# Tuning a minibinder against ribosomal protein bL25

The target was the bacterial large ribosomal subunit protein bL25.

Target sequence: MADNTQLTAQARDRAGKGVARALRREGRVPAVVYGDKKSPDLISLSHNEVTKLWNRGTFMSSLLDLEVDGKTQRVIPRDVQLDPVKDFVTHVDFLRLGKGAKIAVEVHVNFVNDEESPGIKRGGILNIVRHDVELNCPAESIPESIEVDLTGTDIGDSIHISAVKLPDGVTPAITDRDFTIATIAAPAALVSDEQAAEEGDGEEGEAAAEGEGEGSGDSEG

Starting binder sequence: SEYLARRVIREVEREEGEELSEDDREKVIRRVGRNAEYFPEEDLEMWIRIIVEVVFDAMRRRRHQ

The predicted pose of the binder on its target:
Amino acid sequence: MADNTQLTAQARDRAGKGVARALRREGRVPAVVYGDKKSPDLISLSHNEVTKLWNRGTFMSSLLDLEVDGKTQRVIPRDVQLDPVKDFVTHVDFLRLGKGAKIAVEVHVNFVNDEESPGIKRGGILNIVRHDVELNCPAESIPESIEVDLTGTDIGDSIHISAVKLPDGVTPAITDRDFTIATIAAPAALVSDEQAAEEGDGEEGEAAAEGEGEGSGDSEG
Amino acid sequence: SEYLARRVIREVEREEGEELSEDDREKVIRRVGRNAEYFPEEDLEMWIRIIVEVVFDAMRRRRHQ
């Protein structure tokens, strides 16, 4: 029998700092459900259940059947707050899904074909700017990850979202600019090696620049 | 949506009587920006309550270690 992930929640009638602290002491995680043009629902989740789902690593891209007071609705996790020290889930936002809806989801980026990158072959370092990218996905076809092909990339190159092949129906959530996913940088310890191997293409500032890491080495040894 | 996030932050700080840290401000800006179409400005009170709920324990732990 094929099952979707199921999650049982309890309704709550208030939000706020005192209520949230009390829930967490009882082993519950405060959460909210919104979207589908309905008023937000205030709920709580079992900490143990949500932690298990979170630790699988695919929580943010998983469709869930959320049961509240005997009624089930289809939702997707929209935002998760973690304790910055212990990485415990401290709050969850859920988004209600209509059939055929597209939703903005953070999708993990996998980089592939690094052996086909002249830059990485020469000791270039992949400087990852975004480990996850927000994409508008059909609710039925949320990819677990997207792949960024490093074939042909060289030291000094920037890989922008426009160069990434996205599944059918999937578009970037940010469309007003062509943002950077990653760059290929020369490491500071290898700058002389880069100069010996190849010098004439697309060089930018020196390793002393800190803001971006494009074309210049980083301070790692 | 960045304008809306700044309004939410100001209202949260006013209600709580404390300024958010730079880290917490950034988290609020991102959360509101991602979700603005699902929380229209008429639901500003709800946004404030949720944001307080999200950030309060983090603010307190960081300040009162």
């Amino acid at each position: 029998m094929a099952d979707n992930t199921q999650l049982t929640a309890q309704a709550r009638d208030r939000a706020g700092k005192g209520v949230a602290r009390a829930l967490r002491r009882e082993g519950r995680v405060p959460a909210v459900v919104y979207g589908d043009k309905k008023s937000p629902d205030l709920i709580s989740l079992s900490h143990n259940e949500v932690t298990k789902l979170w630790n699988r690593g695919t929580f943010m891209s998983s469709l869930l059947d959320l049961e509240v007071d005997g009624k089930t609705q289809r939702v997707i996790p929209r935002d998760v707050q973690l304790d910055p020290v212990k990485d415990f889930v401290t709050h969850v936002d859920f988004l209600r899904l209509g059939k055929g809806a597209k939703i903005a989801v953070e999708v993990h980026v996998n980089f592939v074909n690094d052996e086909e990158s002249p830059g990485i072959k020469r000791g270039g370092i992949l400087n990852i700017v975004r480990h996850d990218v927000e994409l508008n996905c059909p609710a039925e076809s949320i990819p677990e990850s997207i792949e960024v092909d490093l074939t042909g990339t060289d030291i000094g190159d920037s890989i922008h979202i426009s160069a990434v092949k996205l599944p059918d129906g999937v578009t970037p959530a940010i469309t007003d600019r062509d943002f950077t996913i990653a760059t290929i940088a020369a490491p500071a310890a290898l700058v002389s090696d880069e100069q010996a191997a190849e010098e004439g293409d697309g060089e930018e500032g020196e390793a002393a620049a800190e803001g971006e890491g494009e074309g210049s080495g980083d301070s790692e040894g | 949506s960045e304008y809306l996030a700044r309004r939410v932050i100001r209202e949260v700080e006013r209600e709580e009587g404390e300024e958010l840290s730079e880290d917490d401000r950034e988290k609020v800006i991102r959360r509101v920006g991602r979700n603005a179409e699902y929380f229209p400005e008429e639901d500003l009170e709800m946004w404030i309550r949720i944001i307080v709920e999200v950030v309060f324990d983090a603010m307190r732990r960081r300040r009162h270690q």

All structures and binding outcomes here were computed, and none was measured.

## Round 1: R60D

The binder's Arg60, on helix 3, sat close to another positive charge, the target's Arg21. Changing it to aspartate was predicted to be tolerated, with no clear gain, so the starting sequence remained the working design. Asp60 formed a salt bridge with Arg21, while binder Arg30 lost one with target Glu106. The two effects may have offset each other.

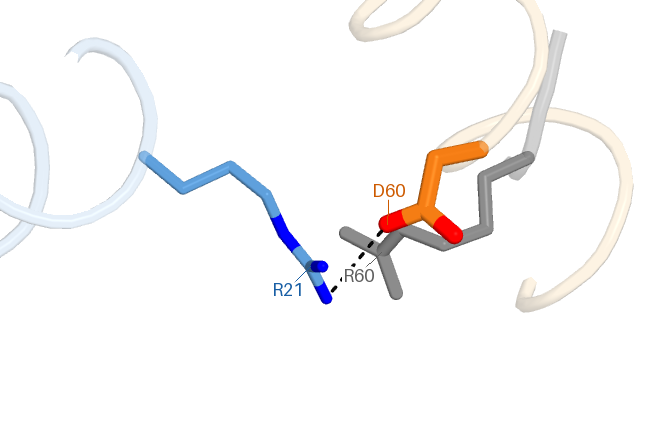
R60D beside target Arg21, with the old side chain in gray, the new one in orange and the target residue in blue. Each close-up shows one of several predicted models, with close polar atoms joined by dashes; the discussion ignores those that don't recur across predictions.

## Round 2: F39L

Phe39, in the binder loop between helices 2 and 3, rested against target Tyr34 and Pro40. Leucine ranked about the same and was not kept. It touched only Pro40, which suggested that this position's contact with Tyr34 was dispensable in the starting design.

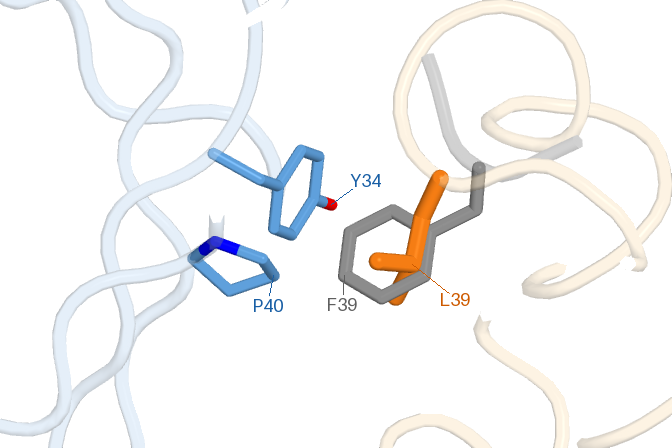
F39L with target Tyr34 and Pro40.

## Round 3: F56M

On binder helix 3, Phe56 lay against target Lys17 and Arg21. Predicted binding was weaker with methionine, so phenylalanine stayed. The variant could not be placed reliably on the target. A flat ring may have covered those long side chains better than a flexible chain could.

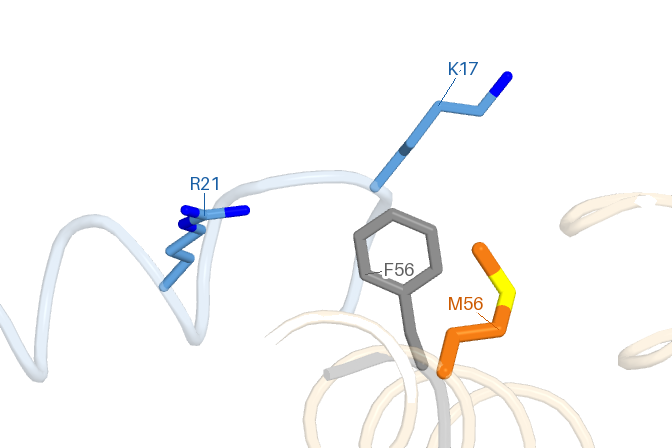
F56M with target Lys17 and Arg21.

## Round 4: V54I

The binder's Val54, also on helix 3, touched target Gln81 and His91. Isoleucine left predicted binding essentially unchanged and was not adopted. It kept both partners, so the site apparently had room for an extra methyl group without rewarding it.

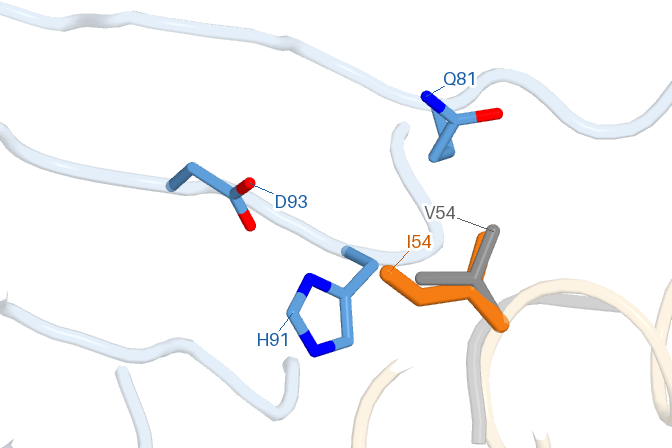
V54I with target Gln81, His91 and Asp93.

## Round 5: D57E

Asp57 on binder helix 3 formed a salt bridge with target Arg24. Glutamate was predicted to be tolerated, and the working design stood. The bridge survived the longer side chain, suggesting that this pairing was forgiving about reach.

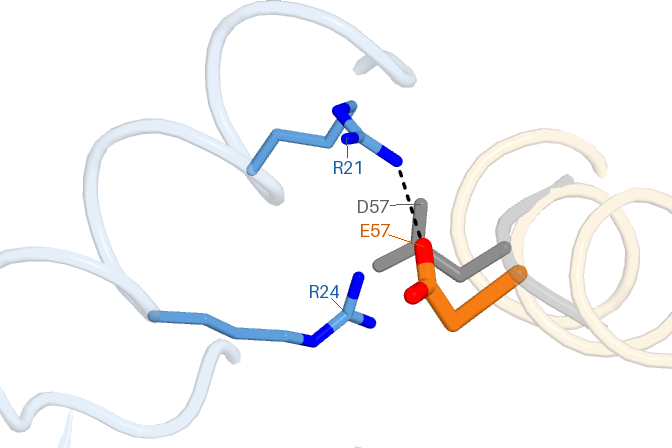
D57E with target Arg21 and Arg24.

## Round 6: R31T

From binder helix 2, Arg31 lay against target Asp79 and made a salt bridge with Asp93. The threonine variant ranked worse and was dropped. No trustworthy model of its complex emerged, but a short, neutral side chain probably could not replace arginine's reach and charge at this acidic patch.

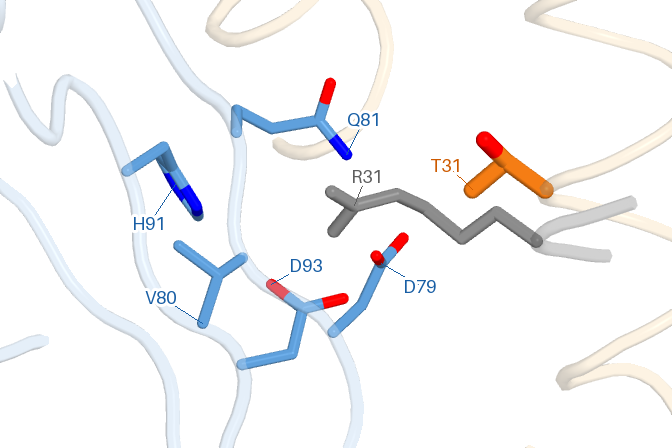
R31T with target Asp79, Gln81, His91 and Asp93.

## Round 7: D43Y

Asp43, near the start of binder helix 3, had no consistent contact with the target. With tyrosine, predicted binding was much stronger, and D43Y entered the working design.

Tyr43 settled against Ser39 and Pro40 in a target loop, and the binder shifted position. Its Trp47 now touched target Val32 and hydrogen bonded to Asp93, while its Ala58 reached target Pro84. Some contacts went, including salt bridges from binder Arg30 to target Glu106 and from binder Glu53 to target Arg12. Aromatic rings pack well against proline, so the gain probably came from that new contact together with the altered fit along helix 3.

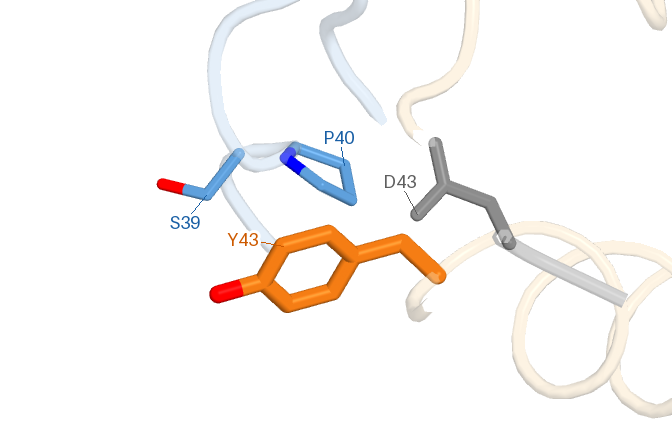
D43Y with target Ser39 and Pro40.

## Round 8: R34M

Arg34 on binder helix 2 made a salt bridge with target Asp79. Its backbone also hydrogen bonded to target Arg78, though the two positive charges sat close. Methionine was predicted to be very damaging and was rejected. Its binding position was uncertain, but the lost bridge plausibly outweighed any relief from repulsion.

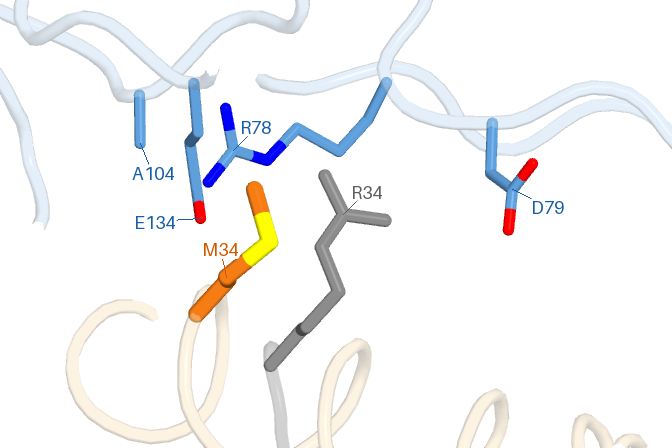
R34M with target Arg78, Asp79 and Glu134.

## Round 9: E16D

Glu16 on binder helix 1 formed a salt bridge with target Lys17. Shortening it to aspartate gave a much poorer predicted binder, so glutamate remained. Asp16 held no lasting contact with the target, and binder Trp47 lost its hydrogen bond to target Asp93. The charge was the same, but the side chain was apparently too short to reach its partner.

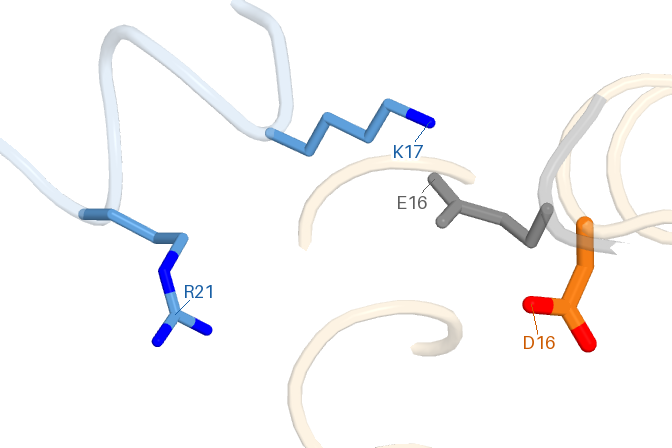
E16D with target Lys17 and Arg21.

## Round 10: F39M

In the working design, the binder's loop residue Phe39 still touched target Tyr34 and Pro40. Methionine ranked far worse and was discarded. There was no dependable structure to explain why. Since leucine had been tolerated, methionine's flexibility may have been costly, or the shift after D43Y may have made this site more demanding.

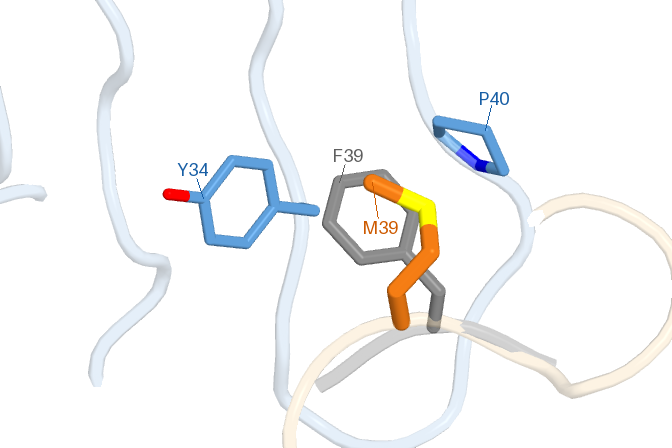
F39M with target Tyr34 and Pro40.

## Round 11: W47Y

Trp47 on binder helix 3 rested on target Val32 and Asp93 and hydrogen bonded to the latter. Tyrosine was predicted to be advantageous, and the working design became D43Y+W47Y.

Tyr47 preserved those interactions and also touched target Tyr34. Nearby, binder Arg31 gained a hydrogen bond to target Gln81, while the backbone of binder Arg34 lost one to target Arg78. The smaller ring probably fitted the target's strands better while still offering Asp93 a hydrogen bond donor.

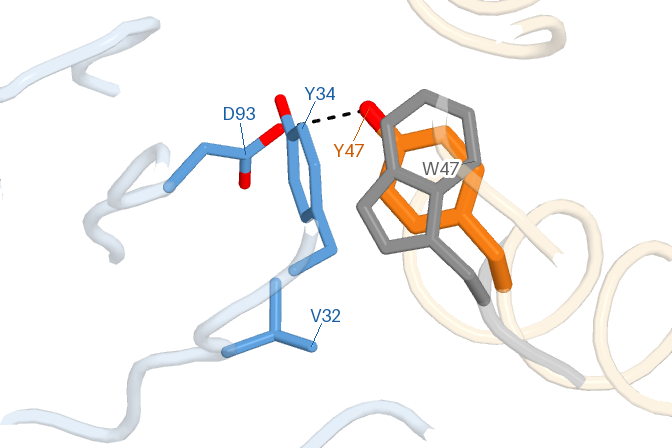
W47Y with target Val32, Tyr34 and Asp93.

## Round 12: F39I

Binder Phe39 continued to contact both Tyr34 and Pro40 of the target. Isoleucine made a poorer predicted binder and was not retained. It kept Tyr34 but lost Pro40, the reverse of leucine. This hinted that the proline contact mattered more, although the two changes were tested in different working designs.

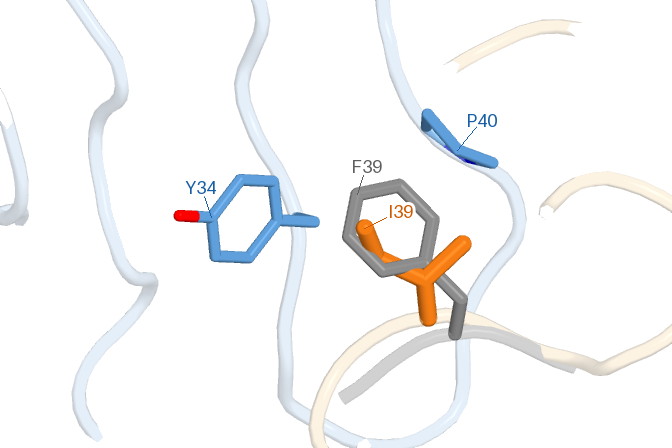
F39I with target Tyr34 and Pro40.

## Round 13: V54A

Val54 on binder helix 3 still sat against target Gln81 and His91. Predicted binding was far weaker with alanine, so valine stayed. Ala54 touched His91 but met Gln81 only through a backbone hydrogen bond, and the binder's C-terminal end lost contacts with target Pro84 and Val85. Given that isoleucine had been tolerated, the site seemed to need at least valine's bulk.

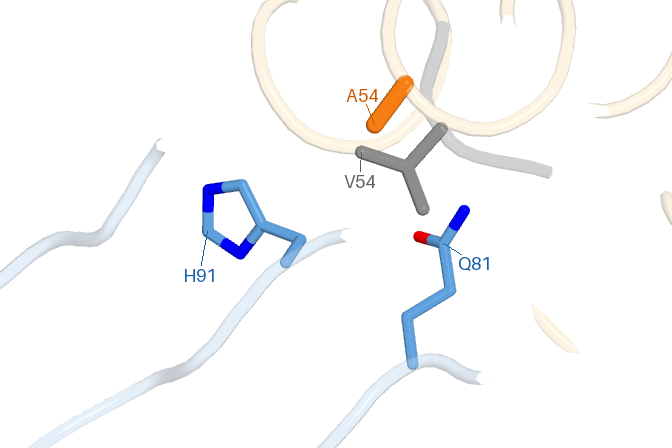
V54A with target Gln81 and His91.

## Round 14: R61V

Late in binder helix 3, Arg61 made a salt bridge with target Asp83 and touched Pro84, while lying near the target's positive Arg24. Valine was predicted to be damaging and was set aside. It rested against Arg24, but both the bridge and the proline contact vanished. As at position 34, removing a like charge apparently did not repay the loss of a salt bridge.

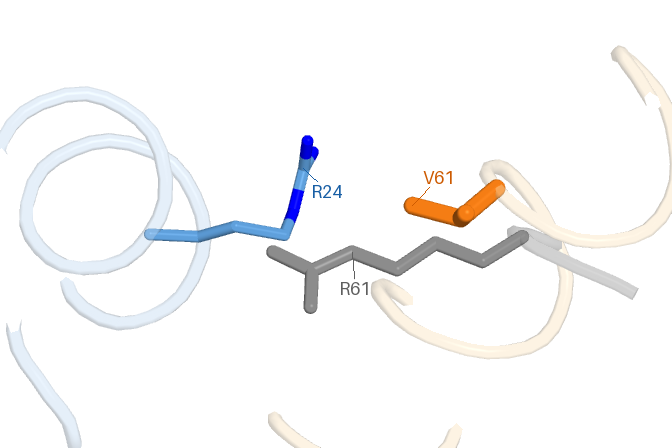
R61V beside target Arg24, with the old binder laid onto the new pose.

## Round 15: M46V

Met46 on binder helix 3 lay across target Pro40 and Leu42. The valine variant ranked much worse, leaving the working design unchanged. Val46 made no persistent target contact. Although hydrophobic, it was probably too short to reach this patch.

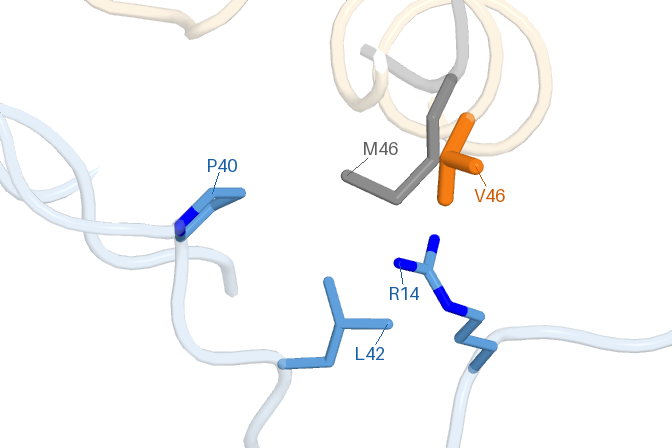
M46V with target Arg14, Pro40 and Leu42.

## Round 16: Y47H

The binder's Tyr47 touched target Val32, Tyr34 and Asp93, with a hydrogen bond to the aspartate. Histidine gave a far poorer predicted binder and was rejected. Its placement on the target was unresolved. Tryptophan and tyrosine had both spanned Val32 and Asp93, which histidine's smaller, more polar ring may have been unable to do.

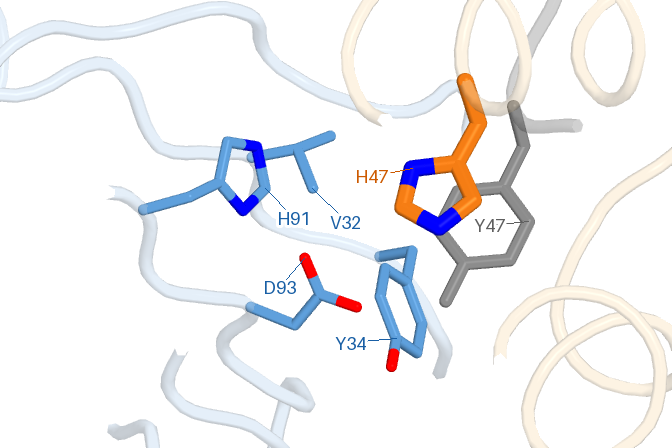
Y47H with target Val32, Tyr34, His91 and Asp93.

## Round 17: M46W

Binder Met46, the partner of target Pro40 and Leu42, was next changed to tryptophan. This was predicted to be strongly damaging, and methionine stayed. Trp46 touched target Val32 and Leu42 but missed Pro40, and the neighboring binder Tyr47 lost target Tyr34. The bulky ring may have disturbed packing that slender methionine allowed.

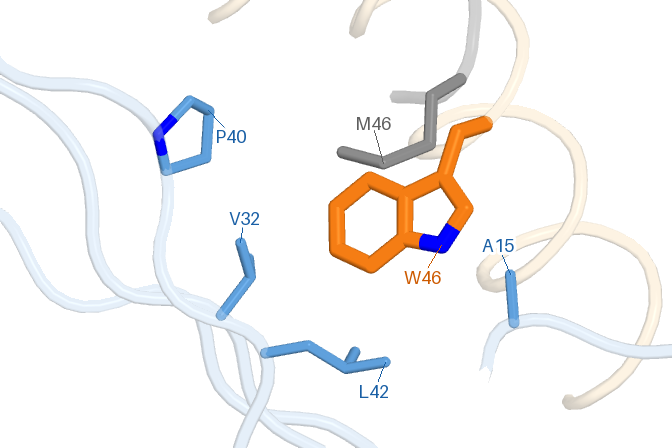
M46W with target Val32, Pro40 and Leu42.

## Round 18: R34H

Binder Arg34 now lay against target Arg78, hydrogen bonded to its backbone and kept the salt bridge with Asp79. With histidine, predicted binding was much weaker, and the change was dropped. His34 still touched and hydrogen bonded to Arg78 but made no bridge to Asp79. Together with R34M, this pointed to that bridge as arginine's likely main contribution.

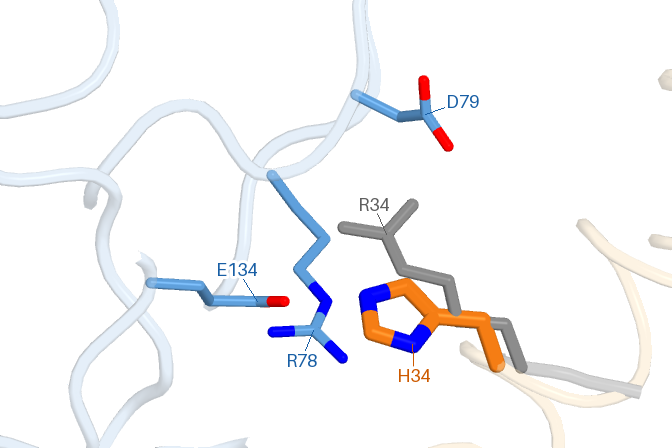
R34H with target Arg78, Asp79 and Glu134.

## The final design and what bL25 favors

The best design was D43Y+W47Y, a far better predicted binder than the start, with a confidently modeled interface.

Final binder sequence: SEYLARRVIREVEREEGEELSEDDREKVIRRVGRNAEYFPEEYLEMYIRIIVEVVFDAMRRRRHQ

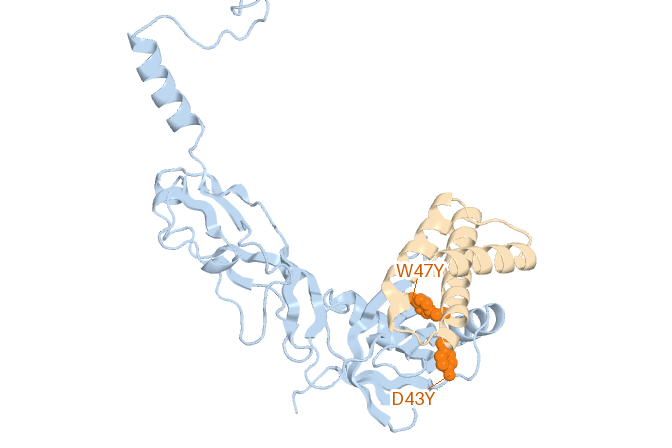
The final complex, with the target in pale blue, the binder in pale orange and the side chains changed by D43Y+W47Y as orange spheres.

The predictions favored a cluster of aromatic and hydrophobic binder residues over the target's Val32, Tyr34, Pro40 and Leu42. That meant tyrosine at 43, a ring able to hydrogen bond to target Asp93 at 47 (preferably tyrosine), long but slim methionine at 46, and phenylalanine at 39. Binder position 54 called for valine or isoleucine against target Gln81 and His91. Phenylalanine was preferred to methionine at 56 early on, though it had no steady target contact in the final model.

Around that cluster, the predictions favored charged side chains long enough to reach their partners. Binder Arg31, Arg34 and Arg61 paired with target Asp93, Asp79 and Asp83, respectively, and binder Glu16 with target Lys17. Either acid served at binder position 57, opposite target Arg24.

They disfavored shortening binder positions 16, 46 or 54, placing tryptophan at 46 or histidine at 47, and using methionine or isoleucine at 39. They also weighed against giving up an arginine's salt bridge, even where another positive charge sat close by.